# Side-chain replacements in a minibinder against ZntR

The target was the HTH-type transcriptional regulator ZntR from the Terrabacteria group.

Target sequence: MPTIKDISEMIGISAHAIRFYEKEGMVEIPRNARGFRQFDDVSIDRLKAIAHYRRVGMSLEDIRRILEEFHNHALSTELLEKTQTELEKQIAELQETHRYLIEKIKIHRHLAELEKQGLSDTERTDAYYDIRQKEKSSHC

Starting binder sequence: MMSKEERARKIREVYRVLARISKKHPGEYPGQNMALVVLKASGYSGTASKEQLETALDVLRFLEYISEDEEDKREIRRAIRIARELIAD

Predicted complex (target, then binder):
């Protein structure tokens, strides 16, 4: 009989997450006569499905809908496409943040090199503003 | 009803609570780290989608469930209320 720790390791989610999904009514896990969880094939398959959809960023509400209408592939497609669209927006936001970071690293690396060459505070300030003006033009 | 600046401030507050409590429970919930990254970025723009907020809400509800510190639970509940306000706006 697999324990919650055994299931946690098999599926790759924490035991806390398994208990939480049970508490939220996302999965029903049978209990034996002594009150211990009996992870049958149905409950294990359900937990695997929940974990899969959570990893792609689907809300618990949408996961519940997919699992309740498991044969409704049109619904599943609609909800997965909504999730894809949202993930693509998040990726675009992160890519913009990444581009900003790359430009800031470039600027500070250059200024640090000028500092090593003994340029004055005024000269480094002038170089900083020159770099900012070029960066502004490149983004247009 | 909510101004863009007020919305941004509330997103940052949800992020602050989520980040602080997540440090106590690292990697215990699928999507936890992604929610942190997304909300941090959204706190600057003031634009968090309903889906981004719902994902953060799911993580906050998990963190409330596993937290044993009553002050942490109160802070998480406050963040949950804010997230729901943002979703409803």
């Amino acid at each position: 009989m697999p324990t919650i720790k055994d299931i946690s390791e098999m599926i790759g989610i924490s035991a806390h997450a398994i208990r939480f999904y049970e508490k939220e009514g996302m999965v029903e896990i049978p209990r034996n006569a002594r009150g211990f969880r009996q992870f049958d094939d149905v409950s294990i398959d359900r937990l695997k499905a929940i974990a899969h959809y959570r990893r792609v960023g689907m809300s618990l509400e949408d996961i519940r809908r997919i699992l309740e209408e498991f044969h409704n592939h049109a619904l599943s497609t609609e909800l997965l496409e909504k999730t894809q669209t949202e993930l693509e927006k998040q990726i675009a936001e992160l890519q913009e943040t990444h581009r900003y970071l790359i430009e800031k690293i470039k600027i500070h690396r250059h200024l640090a090199e000028l500092e090593k060459q003994g340029l004055s505070d005024t000269e480094r300030t002038d170089a900083y503003y020159d770099i900012r003006q070029k960066e502004k033009s490149s983004h247009c | 009803m909510m101004s863009k600046e007020e919305r941004a401030r509330k997103i940052r507050e949800v992020y602050r609570v989520l980040a602080r409590i997540s440090k106590k429970h690292p990697g215990e919930y699928p999507g936890q780290n992604m929610a942190l990254v997304v909300l941090k970025a959204s706190g600057y723009s003031g634009t968090a989608s309903k889906e981004q907020l719902e994902t953060a809400l799911d993580v906050l509800r998990f963190l409330e469930y596993i937290s044993e510190d009553e002050e942490d639970k109160r802070e998480i509940r406050r963040a949950i209320r804010i997230a729901r306000e943002l979703i409803a706006d």

All structures and binding effects described here were predicted by computation, and none was measured.

## Trial 1: T47K + S49F + F62M + I66T

Predicted affinity fell with T47K + S49F + F62M + I66T, and the starting design was kept. Binder S49 had hydrogen-bonded to target E86, a bond that a phenylalanine side chain cannot make, while T47 had only grazed target E93. In binder helix 3, F62 had rested against target H16, A17 and F20, and I66 against H16. The variant could not be placed reliably, so its new contacts were unknown.

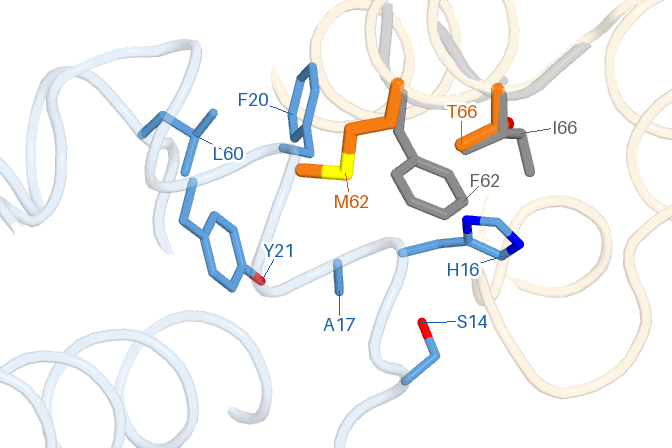
F62M + I66T overlaid on the earlier pose near target H16, A17 and F20, with old side chains gray, new ones orange and target residues blue. In every panel, a dashed line is a polar contact in that particular model; the discussion ignores those that don't recur across predictions.

## Trial 2: D58V + F62W

D58V + F62W came out behind in the prediction and was dropped. Binder D58, in helix 3, had formed a salt bridge with target R54 and a hydrogen bond to the backbone of target L60. Valine could supply neither, and tryptophan needed more room than F62 had occupied against target H16, A17 and F20. Either replacement might have been responsible, but no dependable complex emerged.

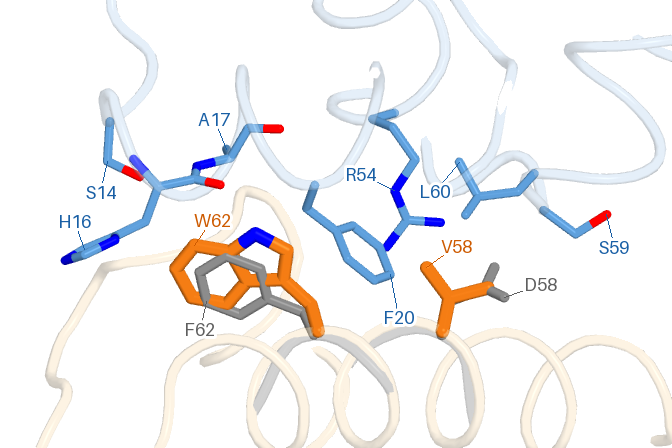
D58V + F62W overlaid on the earlier pose, with target H16, F20, R54 and L60.

## Trial 3: E28R + E51F + E54I + F62R

Predicted binding was weaker with E28R + E51F + E54I + F62R, so the starting design stood. Binder E28 had bonded through its backbone to target S14. Replacing binder E51 and E54 removed acids lying near target D62 and E61, but also gave up the salt bridge from E51 to target K82. F62R put a charge where a ring had met target A17 and F20. Without a reliable pose, these effects could not be weighed.

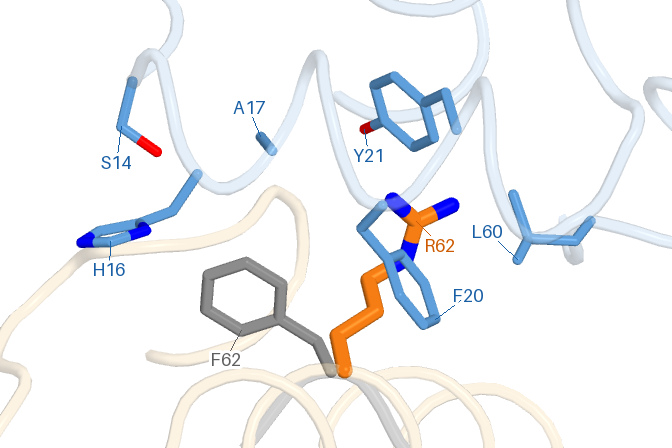
F62R superposed on the earlier pose beside target H16, A17 and F20.

## Trial 4: T55V + R61E + Y65N

The helix 3 replacements T55V + R61E + Y65N were expected to hurt and were not kept. Binder T55 had made little contact, but R61 had paired with target E24, and Y65 had covered target R19, F20 and K23. The new arrangement was uncertain. Reversing the charge plausibly turned attraction into repulsion, and asparagine offered much less packing surface than tyrosine.

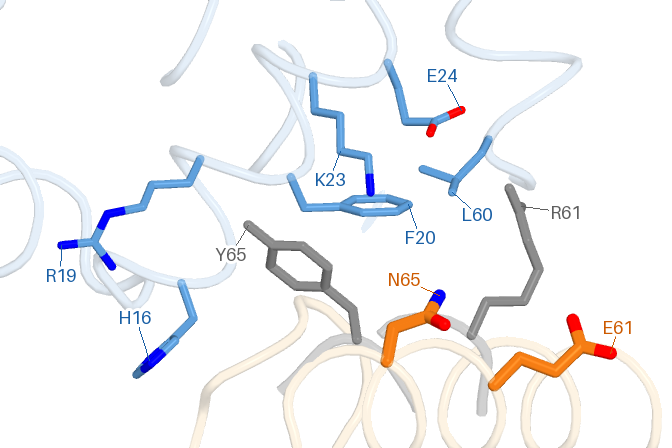
R61E + Y65N with target R19, F20, K23 and E24.

## Trial 5: Q52S + T55N

Predicted affinity rose sharply with Q52S + T55N, which became the best design so far. In binder helix 3, Q52 had hydrogen-bonded to target E86 and leaned on Q90; the shorter serine bonded to both. Where T55 had only brushed target R54 and G57, asparagine hydrogen-bonded to R54 and fitted against G57. Binder E54 also ceased to lie close to target E61. Better-matched polar groups probably contributed, although neither replacement was tested alone.

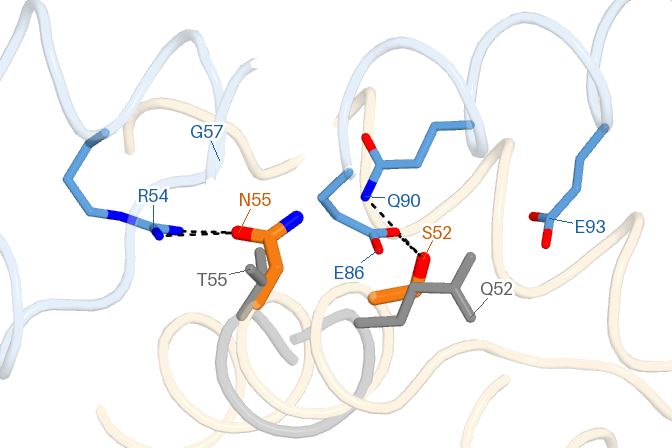
Q52S + T55N with target R54, G57, E86 and Q90.

## Trial 6: E51I + E54K + Y65W

E51I + E54K + Y65W came out behind the best design so far in the prediction and was set aside. Isoleucine removed an acid from beside target E86 and lay against E86, K89 and Q90. Binder position 54 had no stable partner before or after, and tryptophan met the same target residues as tyrosine. Elsewhere, binder S49 exchanged its bond to target E86 for a backbone bond to E93, and binder P30 left target I13. These mixed changes did not clearly explain the result.

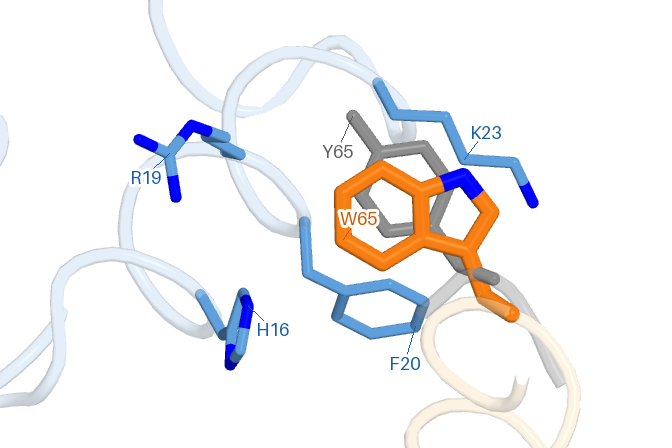
Y65W beside target H16, R19, F20 and K23.

## Trial 7: E28F + G31W + V38N + S52R

Predicted binding was far weaker with E28F + G31W + V38N + S52R, and the set was discarded. Binder E28 had touched target S14, and V38 had touched target Q90. A long arginine replaced the serine bonded to target E86 and Q90, while tryptophan replaced a helix 2 glycine near target R54 and R55. Crowding was a reasonable suspicion, but there was no trustworthy pose to confirm it.

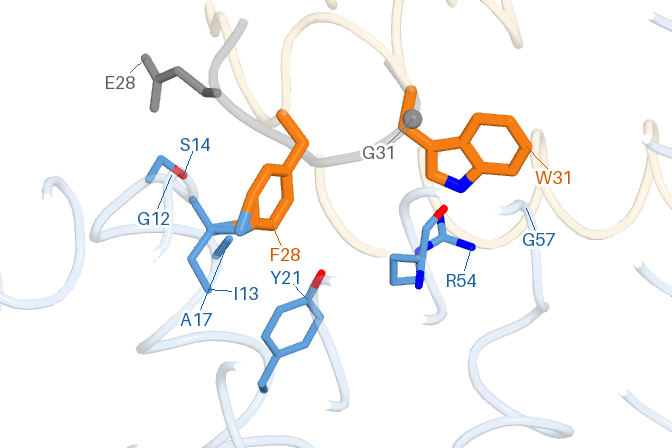
E28F + G31W with target I13, S14, Y21 and R54.

## Trial 8: E51H + R61N

With E51H + R61N, predicted affinity fell and the best design so far was unchanged. Histidine removed the like-charge pairing with target E86, stayed against that residue and bonded to the backbone of target G57. Binder N61, however, lost the salt bridge to target E24 and scarcely reached F20. Since trial 4 had also removed R61, the lost bridge was the likelier cause, though it was not isolated.

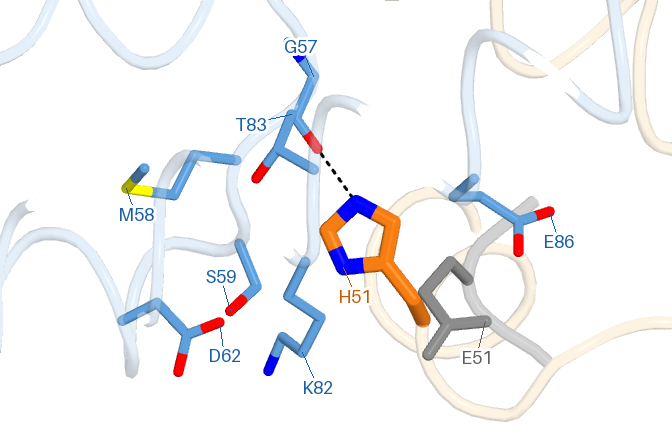
E51H with target G57, K82 and E86.

## Trial 9: E28T + Y29R + S49Y + D58Q

E28T + Y29R + S49Y + D58Q was expected to hurt greatly and went no further. In the binder's loops, E28 had met target S14, Y29 had lain against target F20, Y21 and R54, and S49 had bonded to target E86. The variant had no well-defined placement. Adding a positive charge near target R54 while removing its acidic partner, binder D58, may have been especially costly.

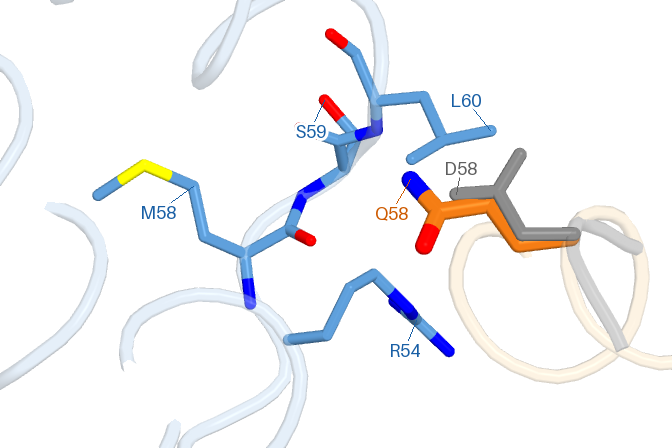
D58Q overlaid on the earlier pose near target R54, S59 and L60.

## Trial 10: Y29L + M34L + E51I

Y29L + M34L + E51I left predicted affinity about level and was not adopted. The binder shifted, with L29 keeping none of tyrosine's contacts and L34 losing methionine's faint ones. Meanwhile, binder I51 settled against target K82 and E86 without glutamate's charge, binder L36 reached target Q90, and binder E28 reached target H16. Gains and losses appeared to cancel.

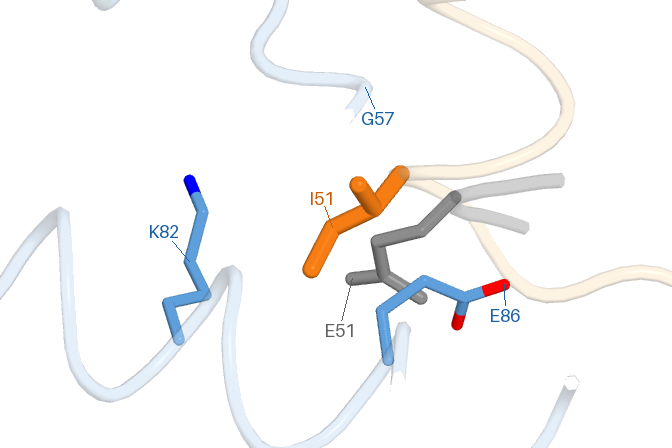
E51I with target G57, K82 and E86.

## Trial 11: Y29L + V37R + E51I + Y65W

Y29L + V37R + E51I + Y65W came out ahead in the prediction and became the best design so far. Binder L29 touched target A17 and Y21, I51 lay against target K82 and E86, and W65 covered target R19, F20 and K23. Binder R37 gave up valine's contact with target L94 and only skimmed Q90.

Relief of repulsion at target E86 and a broader ring at binder position 65 might have helped. Both had also been present in trial 6, however, so any benefit seemed to depend on the accompanying replacements.

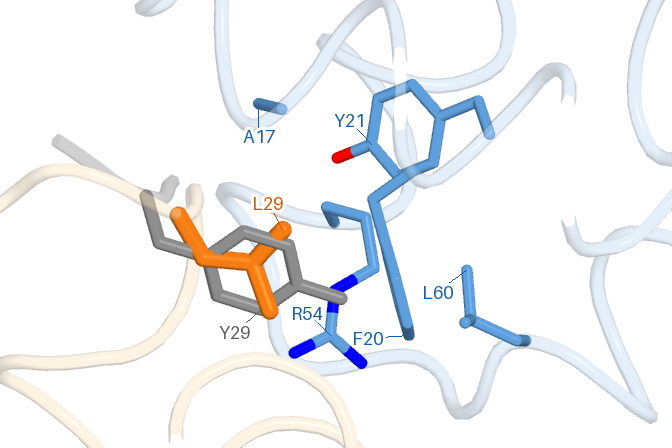
Y29L with target A17, F20, Y21 and R54.

## Trial 12: Y15F + K23E + V38Q + W65F

Predicted binding was essentially unchanged by Y15F + K23E + V38Q + W65F, and none was carried forward. Binder positions 15 and 23, in helix 1, had no lasting contact with the target. Binder Q38 still met target Q90, and F65 still covered target R19, F20 and K23, suggesting that this patch accepted different aromatic rings. New hydrogen bonds to target G57 and S59 came alongside lost packing by binder E28 and M34.

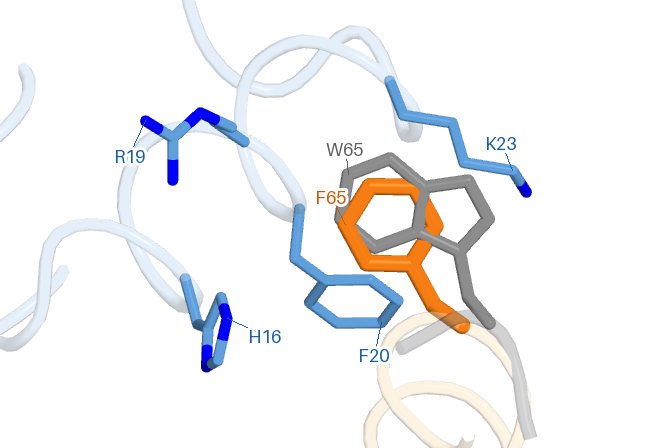
W65F beside target H16, R19, F20 and K23.

## Trial 13: L29E + M34L + E54K

Predicted affinity rose with L29E + M34L + E54K, making this the best design so far. Binder E29 exchanged leucine's nonpolar contacts for a hydrogen bond to target Y21 and a salt bridge with target R54. Binder E54 had sat near the like charge of target D62, whereas lysine paired with target E61. Binder L34 retained only target V56 among methionine's partners.

Target R54 lost its bridge to binder D58 and its bond to the backbone of binder P30, so it had effectively changed partners. Better charge matching was a plausible explanation, but no single replacement could be credited. In trial 6, K54 had found no partner.

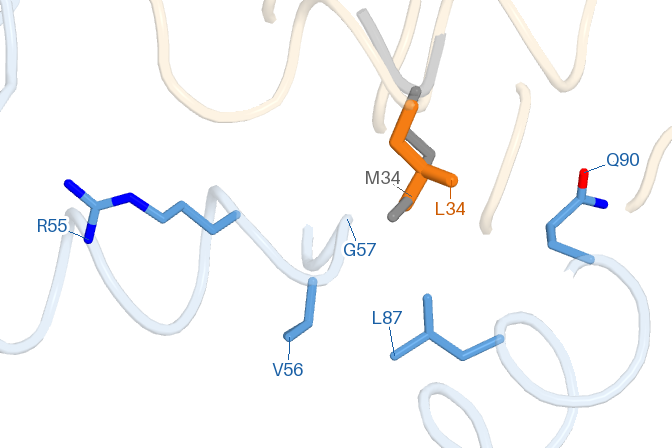
M34L with target R55, V56, G57 and Q90.

## Trial 14: D58G + F62M + I66F

D58G + F62M + I66F weakened predicted binding and was dropped. Binder M62 kept the contacts with target H16, A17 and F20, and F66 stayed against H16. Glycine, by contrast, lost aspartate's hydrogen bond to the backbone of target L60 and most of the packing there. That loss, perhaps compounded by glycine's tendency to loosen a helix, offered the most direct explanation.

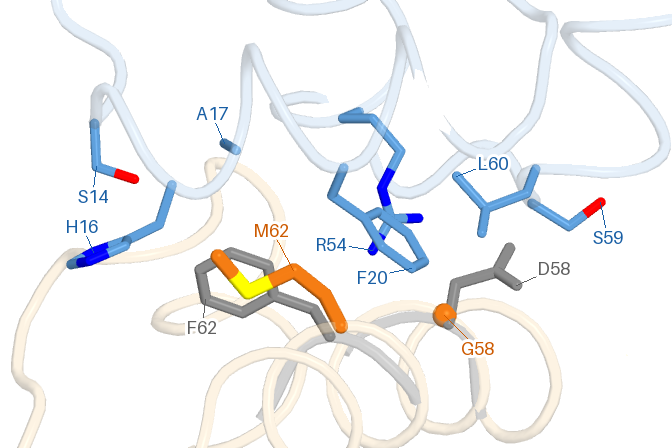
D58G + F62M with target H16, F20, R54 and L60.

## Trial 15: E29L + R37V + I51Q + S52Q

E29L + R37V + I51Q + S52Q came out far behind in the prediction and was not retained. The binder moved, L29 lost glutamate's links to target Y21 and R54, and V37 lost the contact that arginine had by then made with target L94. Binder Q51 preserved isoleucine's contacts, but Q52 no longer bonded to target E86. Binder L29, V37 and Q52 had each engaged the target in earlier designs, so restoring a residue did not necessarily restore its interactions.

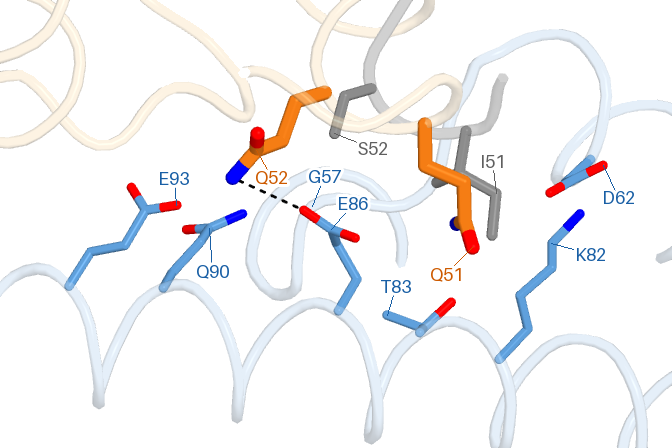
I51Q + S52Q with target K82, E86, Q90 and E93.

## Trial 16: P30I + L34P + I51Y + D58E

Predicted affinity fell steeply with P30I + L34P + I51Y + D58E, leaving the best design so far in place. Binder P30 had nestled among target I13, A51, R54 and R55; in a shifted pose, isoleucine lay against F20 and Y21 instead. Binder P34 lost target V56, and binder E29 lost its bond to target Y21.

New links from binder Y51 to the backbone of target S59 and from binder E58 to target R54 evidently did not compensate. Removing a loop proline and introducing one into helix 2 may have distorted the binder's backbone.

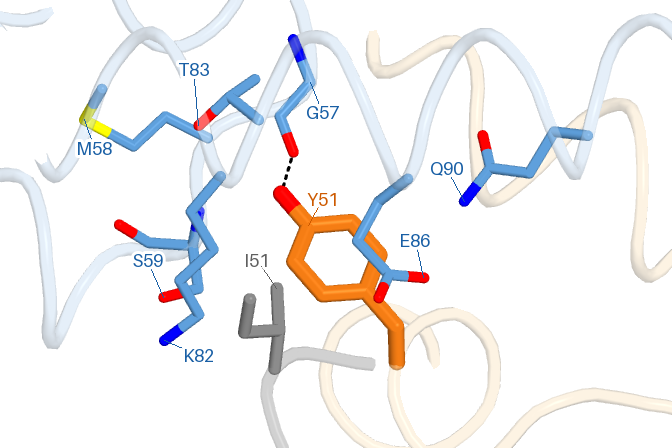
I51Y with target S59, K82 and E86.

## Trial 17: L34I + V38E + F62L

L34I + V38E + F62L came out roughly even in the prediction and was not taken up. Binder I34 stayed against target V56, and E38 stayed against target Q90, though near the like charge of E86. Binder L62 held target A17 and F20 but lost H16, against which binder E28 now packed. An aromatic ring therefore seemed dispensable at position 62 in this combination.

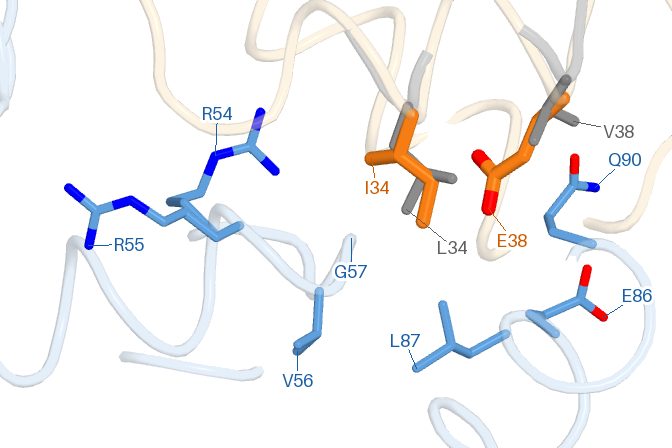
L34I + V38E with target V56, E86 and Q90.

## Trial 18: E29V + I51R + V59D + W65Y

Predicted binding was much weaker with E29V + I51R + V59D + W65Y, and the set was discarded. Binder V29 lost the bonds to target Y21 and R54. Binder R51 paired with target D62 but also approached the positive K82, while Y65 kept tryptophan's contacts. Binder D59 formed a salt bridge with target R54, which valine had hardly touched. Supplying that bridge from helix 3 apparently did not make up for the other changes.

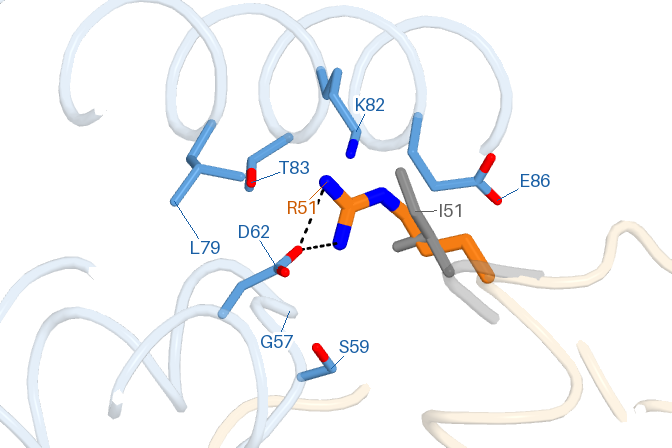
I51R with target D62, K82 and E86.

## Trial 19: E29L + L34E + R37A + W65F

E29L + L34E + R37A + W65F was expected to hurt substantially and was not kept. Binder L29 touched target Y21 but could not reproduce glutamate's polar bonds, and target R54 returned to bonding with binder P30 and D58. Binder E34 and A37 lost target V56 and L94, respectively. Because F65 kept its contacts and had been tolerated in trial 12, the loop and helix 2 losses were the more probable cause.

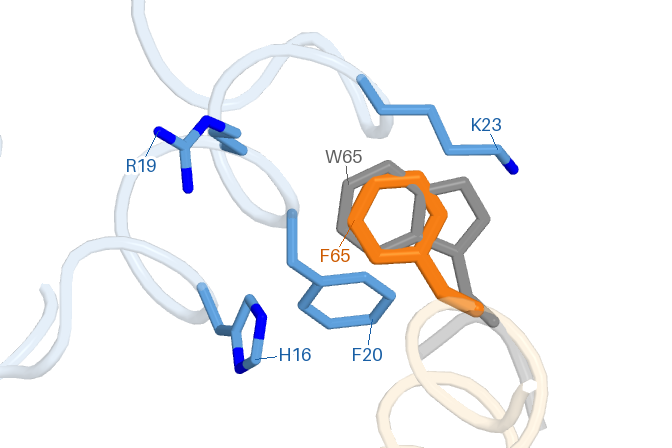
W65F with target H16, R19, F20 and K23.

## The final design

The best design overall came from trial 13, and its predicted binding was far stronger than that of the starting binder. It carried Y29E + M34L + V37R + E51I + Q52S + E54K + T55N + Y65W, accumulated in trials 5, 11 and 13, and its interface was modelled with confidence.

Final binder sequence: MMSKEERARKIREVYRVLARISKKHPGEEPGQNLALRVLKASGYSGTASKISLKNALDVLRFLEWISEDEEDKREIRRAIRIARELIAD

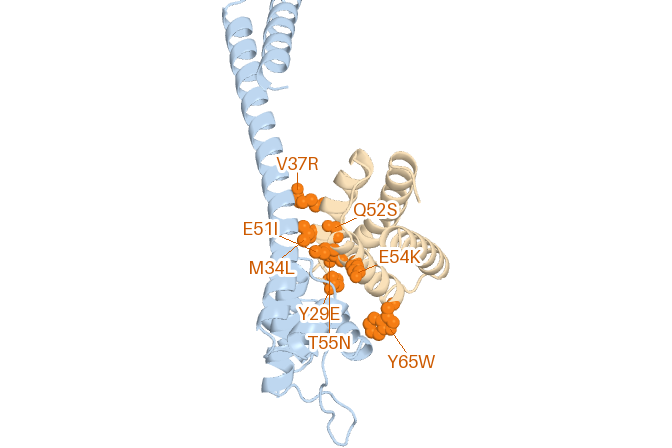
The whole final complex, with the target pale blue, the binder pale orange and the side chains that differ from the start as orange spheres.

## What the predictions favored

Because replacements always came in groups, the preferences at individual positions remained inferences. The predictions favored a polar network around target R54, with binder E29 linking it to target Y21 and binder N55 hydrogen-bonding to it. Binder S49 and S52 offered small hydroxyl side chains to target E86, and binder D58 held the backbone of target L60. Positive side chains at binder positions 54 and 61 complemented target E61 and E24.

Around this network, the favored design placed binder P30 against target I13 and A51, a branched nonpolar residue at binder position 34 against target V56, and binder I51 against the oppositely charged target K82 and E86. Binder R37 and V38 rested on target L94 and Q90. The target helix bearing F20 suited a hydrophobic residue at binder position 62, either phenylalanine or leucine, and an aromatic ring at position 65.

The predictions disfavored sets that replaced binder E29 with a nonpolar residue, removed D58 or R61, lengthened S52, put bulk at G31, or exchanged the loop proline for one in helix 2. New salt bridges elsewhere did not rescue designs that had lost the polar bonds of binder E29.